The target is EspC, an excreted virulence factor of the type VII (ESX) family from Micrococcus terreus. The starting binder is a 63-residue minibinder with two helices.

Target sequence: MPTINYQAVFTFLDRVDPVVLDMPEDKVAVEDAVADLKLAFGTTACAGRTESAGADNLGPALMDVIVQCENLAAGTREAATHWQAGDREMAVRAESQAVE

Starting binder: MKFVKKAKKIVKKALKLFKENKDEEETEELPDEIVEDLKELRKDMREQGLEDLLKIVFGEDDN

In silico complex, binder last:
Amino acid sequence: MPTINYQAVFTFLDRVDPVVLDMPEDKVAVEDAVADLKLAFGTTACAGRTESAGADNLGPALMDVIVQCENLAAGTREAATHWQAGDREMAVRAESQAVE
Amino acid sequence: MKFVKKAKKIVKKALKLFKENKDEEETEELPDEIVEDLKELRKDMREQGLEDLLKIVFGEDDN
């Protein structure tokens, strides 16, 4: 009995959203750790390399992951909304045709 | 960085399973697996991210 189960999709999204919403906190925590490492290196060349690696490599990678997960959640929710609307229209049409 | 590739795999897995989602029993197990994969990804972001950064700072490798 293949039908689109939009309630299961929304339940999934309700479980995914809090996990994804917490990811920016993970990014901040990692960036704070990078800042602490920079301070620990003081005025050495490693301090500059730490700052550059954080800004140029790690930060963009963390942001890329967060954006991908946010796009998954938002895109799936919009698709489920469209499926739900389409199901209602088809149900109304079937009822109309049966009366005729 | 490894966690970026892991994120892409999780997203592709979730999208594939939604496209094939016409069986209620598979759907119920699916949300738990993806949710756990995302929680593991959060852990990898913290642990592997710092490890990879330190390789850049101390490493002999070109970026």

The site is a long, mostly helical surface. It includes the target's nonpolar Phe12, Leu58, Val65, Leu72 and Phe41, along with its charged Arg15, Asp22 and Asp26. All structures here are computed, and every outcome is judged from those models rather than measured.

## Step 1: Position 42

The first change is arginine 42 to methionine, in the binder's second helix. The arginine lies against the target's Val19 and Met23 and forms salt bridges with Asp22 and Asp26. The variant is predicted to bind worse and has no reliable placement. Methionine cannot pair with the aspartates, which probably explains the loss.

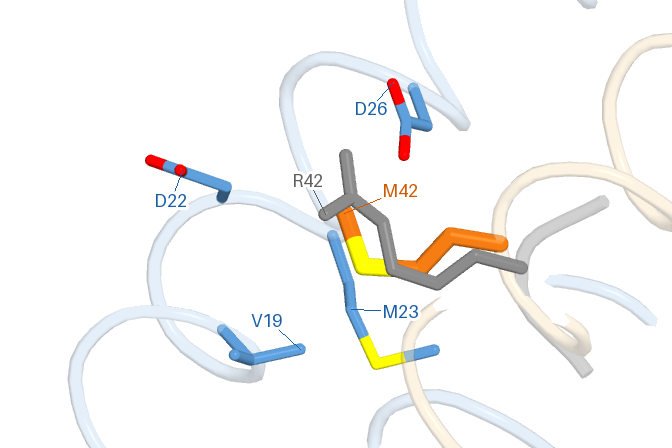
Arginine 42 to methionine beside target Val19, Asp22, Met23 and Asp26, with the old side chain gray, the new one orange and target residues blue. In every panel, a dashed line is a polar contact in that particular model; only those that persist from model to model count as bonds in the text.

## Step 2: Position 62

This step changes aspartate 62 to asparagine in the binder's tail, which makes no lasting target contact. The prediction is about level. Asparagine also stays clear, so this charge seems to matter little.

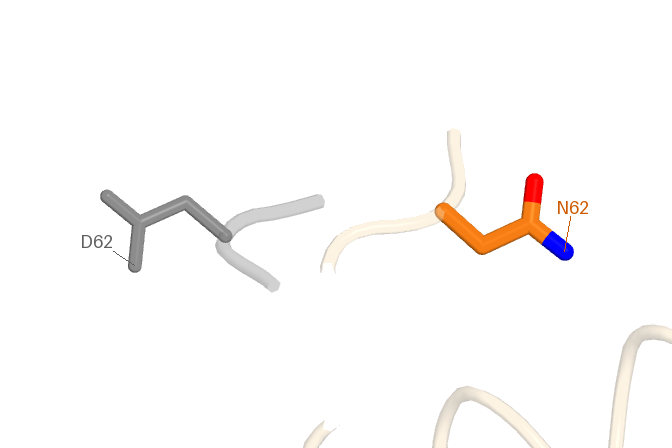
Aspartate 62 to asparagine, with the old binder overlaid on the new pose and no target residue close enough to draw.

## Step 3: Position 46

Next comes arginine 46 to tyrosine. The arginine touches the target's Val30 and pairs with Asp26. The modelled interaction is essentially unchanged, and arginine stays. Tyrosine rests on target Val30 and Ala33, while binder Lys22 gains a salt bridge to target Glu95; these may offset the lost pairing.

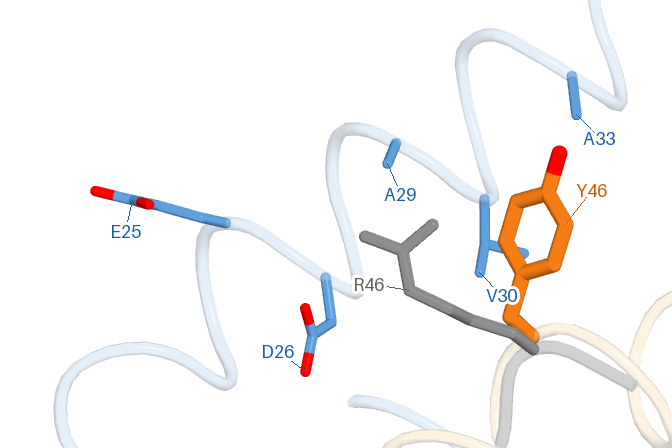
Arginine 46 to tyrosine near target Asp26, Val30 and Ala33.

## Step 4: Position 1

The change is methionine 1 to tyrosine, where the binder's first residue meets target Asn57 and Leu58. It comes out behind in the prediction. Tyrosine hydrogen-bonds to Asn57 and reaches Ala61 but leaves Leu58, and binder Phe58 loses target Cys46. Flexible nonpolar packing may be worth more here than a hydrogen bond.

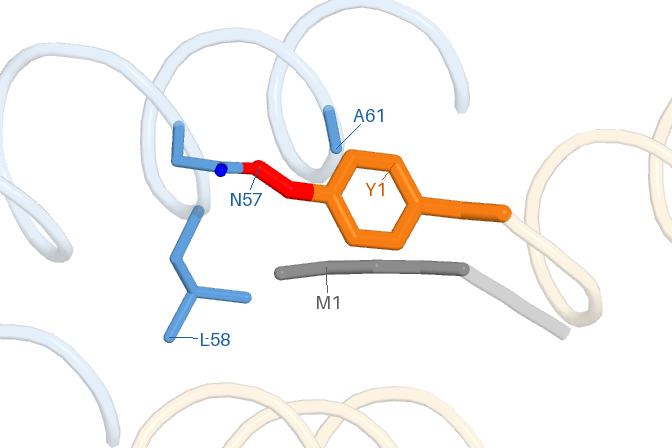
Methionine 1 to tyrosine beside target Asn57, Leu58 and Ala61.

## Step 5: Positions 32, 38 and 50

This step combines aspartate 32 to leucine, leucine 38 to glutamate and leucine 50 to arginine. The old residues respectively pair with target Arg15, touch Val16 and touch Ala33. The variant is predicted to bind far more weakly, with no dependable pose. Losing a salt bridge and placing charges against nonpolar surface could each contribute.

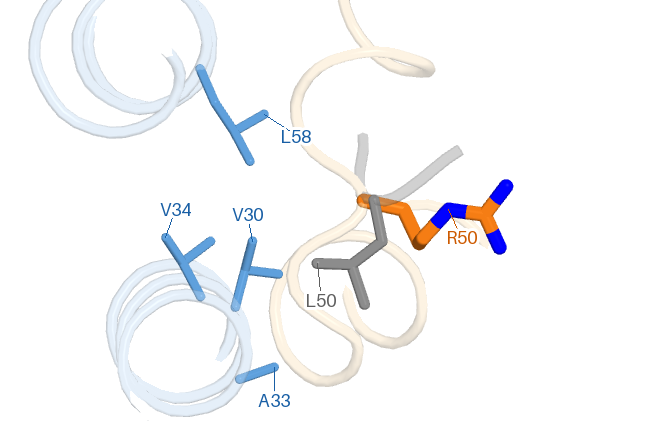
Leucine 50 to arginine, overlaid on the earlier pose near target Val30, Ala33, Val34 and Leu58.

## Step 6: Position 3

In the first helix, the change is phenylalanine 3 to tyrosine. The ring nestles among the target's Leu58, Ala61, Leu62 and Val65. The modelled interaction gets weaker, and the binder's position becomes uncertain. This nonpolar patch probably offers the added hydroxyl no partner.

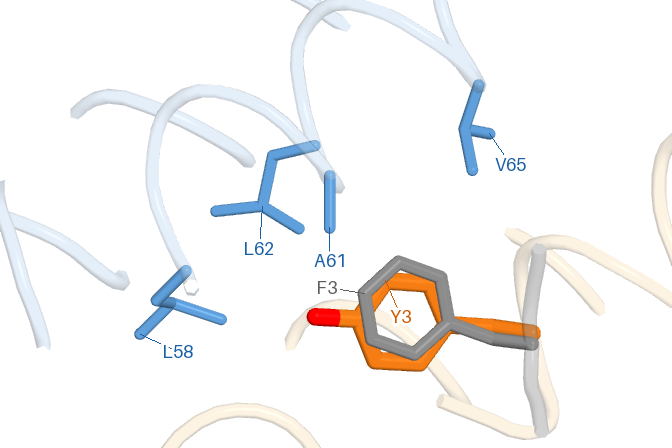
Phenylalanine 3 to tyrosine among target Leu58, Ala61, Leu62 and Val65.

## Step 7: Positions 32, 39 and 45

Aspartate 32 to leucine returns, with lysine 39 to arginine and methionine 45 to arginine. The originals contact target Arg15, Val19 and Leu62, respectively. The result is far inferior by the score and cannot be placed with confidence. A charge against Leu62 and the missing salt bridge are plausible causes, though neither is isolated.

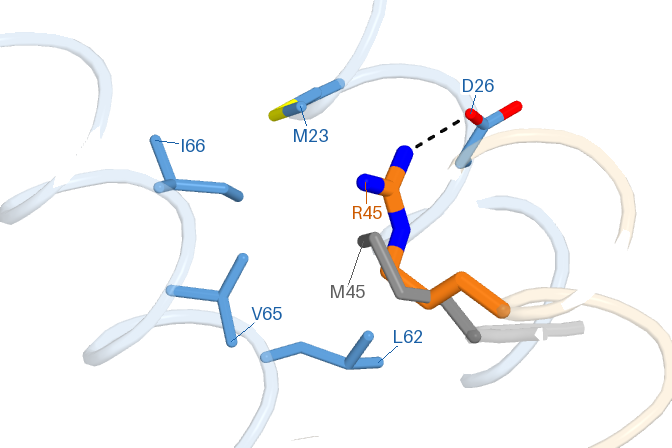
Methionine 45 to arginine near target Met23, Leu62 and Val65.

## Step 8: Positions 1, 3 and 57

Here methionine 1 to leucine joins phenylalanine 3 to tyrosine and valine 57 to proline. Met1 and Phe3 share the patch around target Leu58; Val57 touches target Phe41, Cys46 and Thr50, and its backbone hydrogen-bonds to Arg49. The variant is predicted to bind much worse, and no trustworthy pose emerges. Tyr3 is already unfavorable alone, and proline may also distort the helix end.

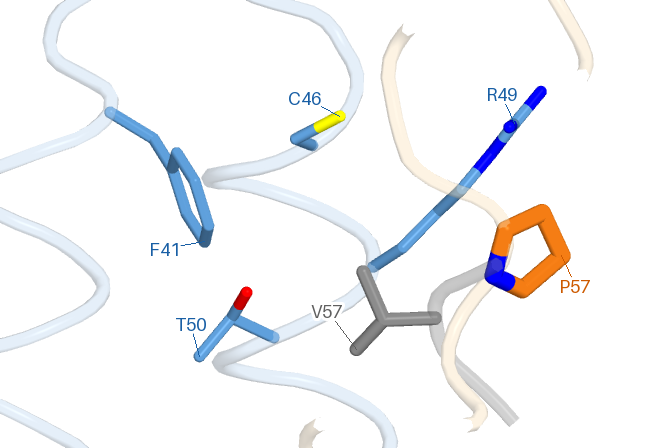
Valine 57 to proline beside target Phe41, Cys46, Arg49 and Thr50.

## Step 9: Position 31

The change is proline 31 to serine, early in the second helix and against target Phe12. The variant is predicted to bind better and becomes the best design so far. Serine keeps that contact. Binder Val11, Leu17 and Glu20 gain target Val99, Phe12 and Pro2, respectively, while Leu15 loses Leu72. A less constrained backbone may let the helices settle differently.

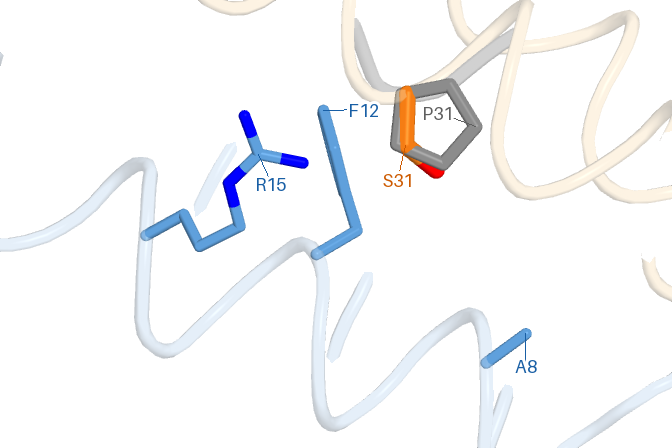
Proline 31 to serine near target Ala8, Phe12 and Arg15.

## Step 10: Positions 18, 50 and 57

This step brings phenylalanine 18 to lysine, leucine 50 to valine and valine 57 to methionine. Phe18 contacts target Val9, Thr76, Ala79, Trp83 and Glu95, Leu50 meets Ala33, and Val57 lies by Cys46, Arg49 and Thr50. The modelled interaction gets much weaker. Val50 and Met57 preserve their contacts, whereas Lys18 only grazes the target, making it the likeliest, though unproven, cause.

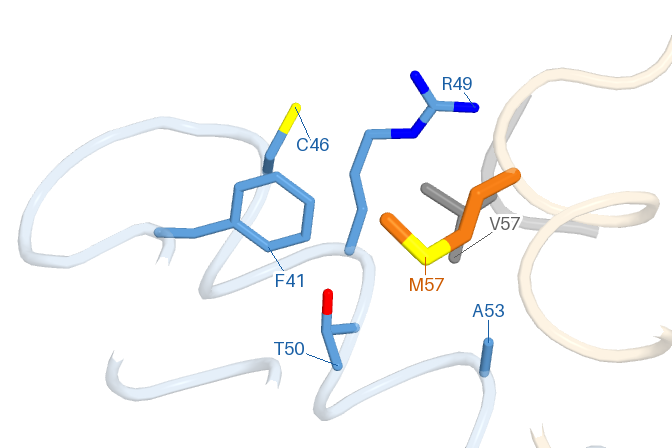
Valine 57 to methionine near target Cys46, Arg49 and Thr50.

## Step 11: Positions 11, 18 and 20

The changes are valine 11 to leucine, phenylalanine 18 to isoleucine and glutamate 20 to aspartate. Val11 touches target Leu72 and Val99, Phe18 the Thr76 patch, and Glu20 Pro2. Predicted binding stays about the same, and none is kept. Ile18 retains only Thr76 and Asp20 loses contact, but Leu11 meets target Gln68, Cys69 and Leu72, perhaps compensating.

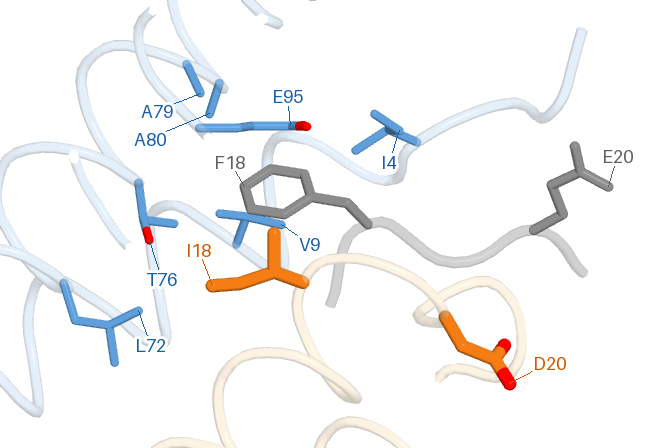
Phenylalanine 18 to isoleucine and glutamate 20 to aspartate, with target Ile4, Val9, Thr76 and Glu95.

## Step 12: Position 49

Next is glycine 49 to tryptophan, at a second-helix position that just brushes target Leu58. The variant comes out far behind in the prediction, without a credible pose. There is probably no room for a large ring.

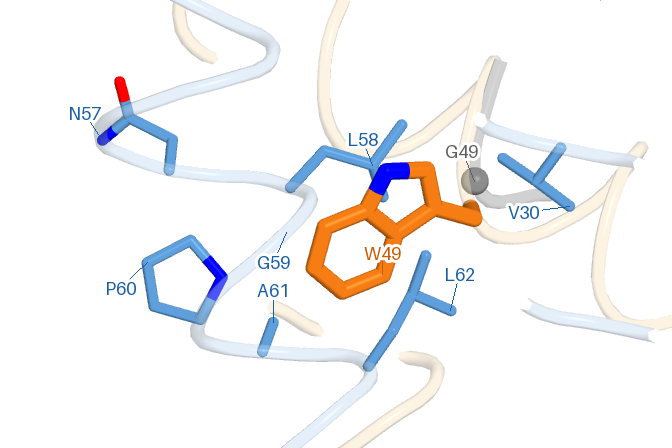
Glycine 49 to tryptophan, overlaid on the earlier pose near target Asn57, Leu58 and Ala61.

## Step 13: Positions 17, 18 and 61

This step tries leucine 17 to phenylalanine, phenylalanine 18 to valine and aspartate 61 to leucine. Leu17 touches target Phe12, Phe18 the Thr76 patch, and Asp61 nothing consistently. The prediction ends in a near tie, so none is adopted. Phe17 keeps Phe12, Val18 holds Val9, Thr76 and Trp83, and Leu61 stays free. A smaller nonpolar residue at 18 appears tolerable in this combination.

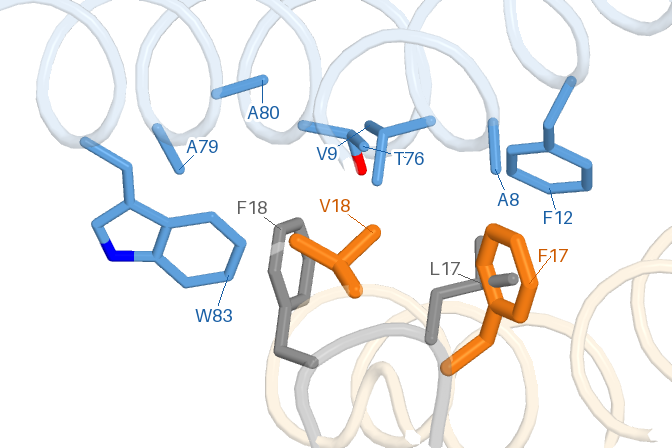
Phenylalanine 18 to valine and leucine 17 to phenylalanine near target Val9, Phe12, Thr76 and Trp83.

## Step 14: Position 24

The change is glutamate 24 to glutamine, where the binder skims target Asn5. Predicted binding holds steady, and glutamate remains. Glutamine's contact is equally faint, suggesting that the charge contributes little.

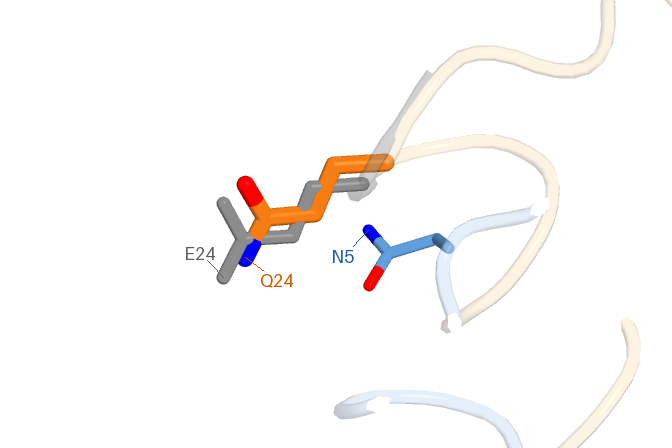
Glutamate 24 to glutamine beside target Asn5.

## Step 15: Position 34

This step changes isoleucine 34 to phenylalanine, a second-helix residue resting on target Phe12. The variant is inferior by the score. The ring additionally reaches target Val16 and Leu72, but binder Leu17 loses Phe12 and Phe18 loses Ala79. The extra bulk may displace its neighbors.

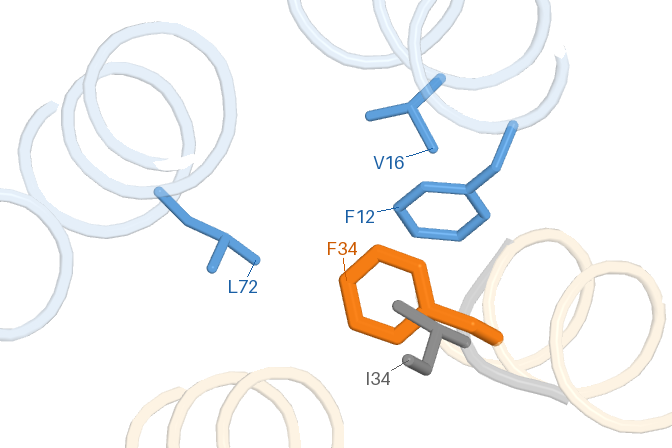
Isoleucine 34 to phenylalanine among target Phe12, Val16 and Leu72.

## Step 16: Positions 22, 37 and 39

The changes are lysine 22 to leucine, aspartate 37 to glutamate and lysine 39 to arginine. Only Lys39 has a stable target contact, with Val19. The variant is predicted to bind more tightly, and all three are carried forward. Arg39 still touches Val19 and the others remain unengaged, so the contacts do not explain the gain.

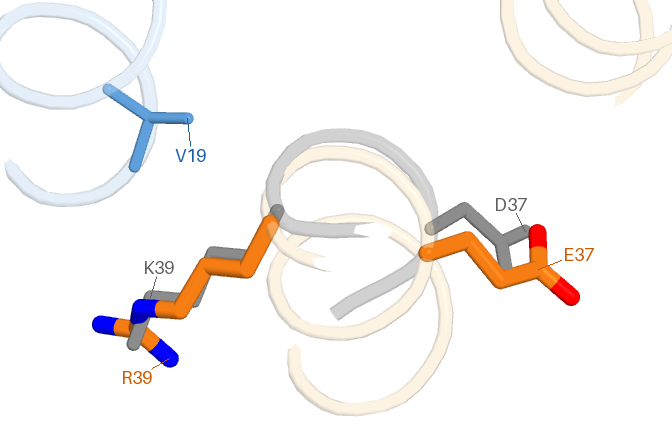
Lysine 39 to arginine and aspartate 37 to glutamate, with target Val19.

## Step 17: Position 14

In the first helix, the change is alanine 14 to tyrosine. The alanine sits against target Leu72. The variant is predicted to bind far worse. Tyrosine touches target Phe12, Leu72 and Val99 and hydrogen-bonds to Thr76, yet binder Val11 loses Gln68 and Met45 loses Met23. It may act as a wedge in a tight space.

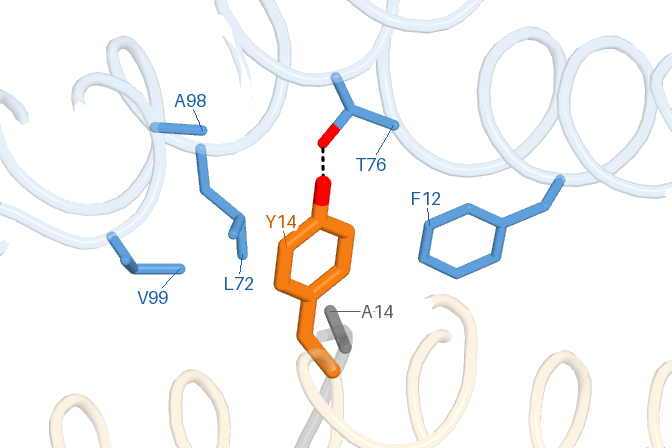
Alanine 14 to tyrosine among target Phe12, Leu72, Thr76 and Val99.

## Step 18: Position 61

Next comes aspartate 61 to tyrosine, at a tail position with no regular target partner. The variant comes out ahead in the prediction and is now the best design so far. Tyrosine finds no partner either, while binder Asn21 gains target Thr3 and Ala14 eases away from Leu72. These distant shifts leave the reason unclear.

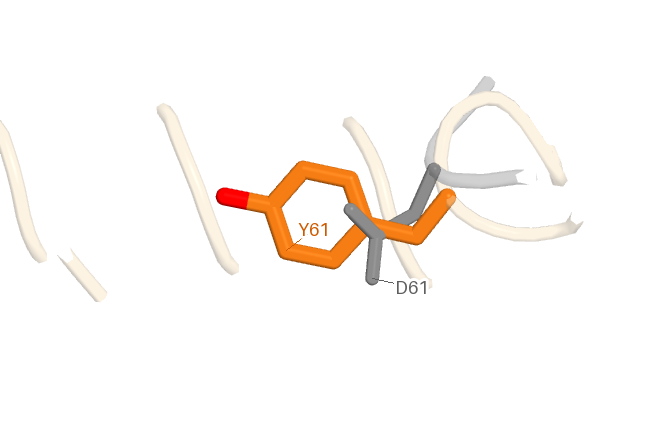
Aspartate 61 to tyrosine, with no target residue close enough to draw.

## Step 19: Position 14

The change is alanine 14 to glutamate, where alanine now only brushes target Leu72. The modelled interaction gets much weaker. Glutamate meets target Phe12 and Leu72 and hydrogen-bonds to Thr76, while binder Asn21, Thr27 and Leu50 lose contacts. As with tyrosine, crowding is a likely cause, here perhaps compounded by burying a charge.

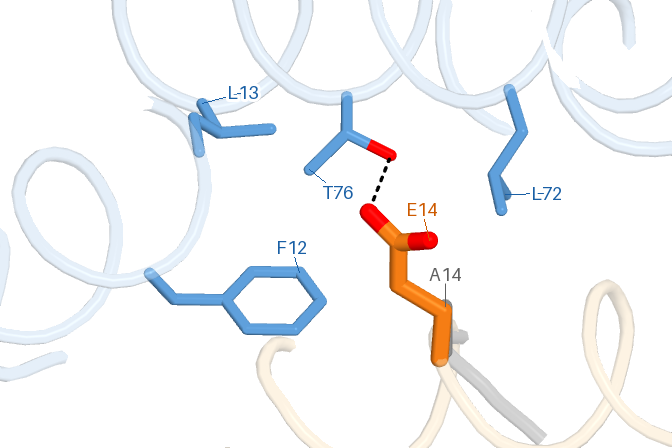
Alanine 14 to glutamate near target Phe12, Leu72 and Thr76.

## What the predictions favor

The best design overall is that of step 18. It carries proline 31 to serine, lysine 22 to leucine, aspartate 37 to glutamate, lysine 39 to arginine and aspartate 61 to tyrosine. It is predicted to bind far better than the start, with a confidently modelled interface.

Final binder: MKFVKKAKKIVKKALKLFKENLDEEETEELSDEIVEELRELRKDMREQGLEDLLKIVFGEYDN

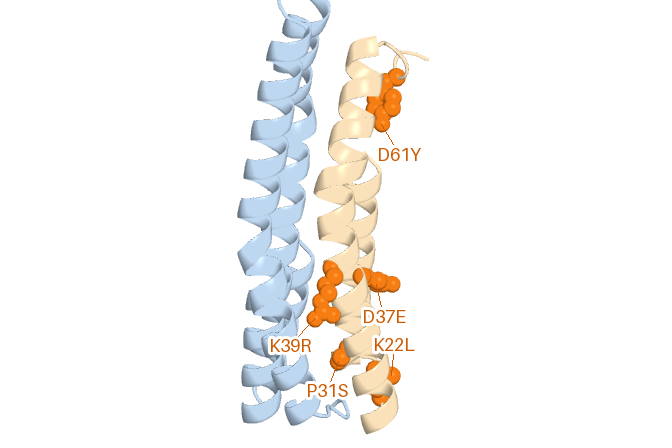
The final complex, with the target pale blue, the binder pale orange and side chains that differ from the start as orange spheres.

The predictions favor a long nonpolar face supported by well-placed charges. On the binder, they prefer Phe3 and Met1 by target Leu58, Ile34 against Phe12, and Arg42 paired with Asp22 and Asp26. Position 46 accepts arginine or tyrosine, and serine outperforms proline at 31.

Evidence from combined changes is less certain. It supports a nonpolar residue at binder position 18 by target Thr76, Asp32 opposite Arg15, and nonpolar residues at 38, 45 and 50. Binder Val57 and Phe58 cover target Phe41 and Cys46 at the far end.

The models disfavor bulk at binder positions 14 and 49, an aromatic ring at 34, tyrosine at 1 or 3, and probably charges facing nonpolar patches. On this target, an added contact or hydrogen bond does not appear to repay disturbing the surrounding fit.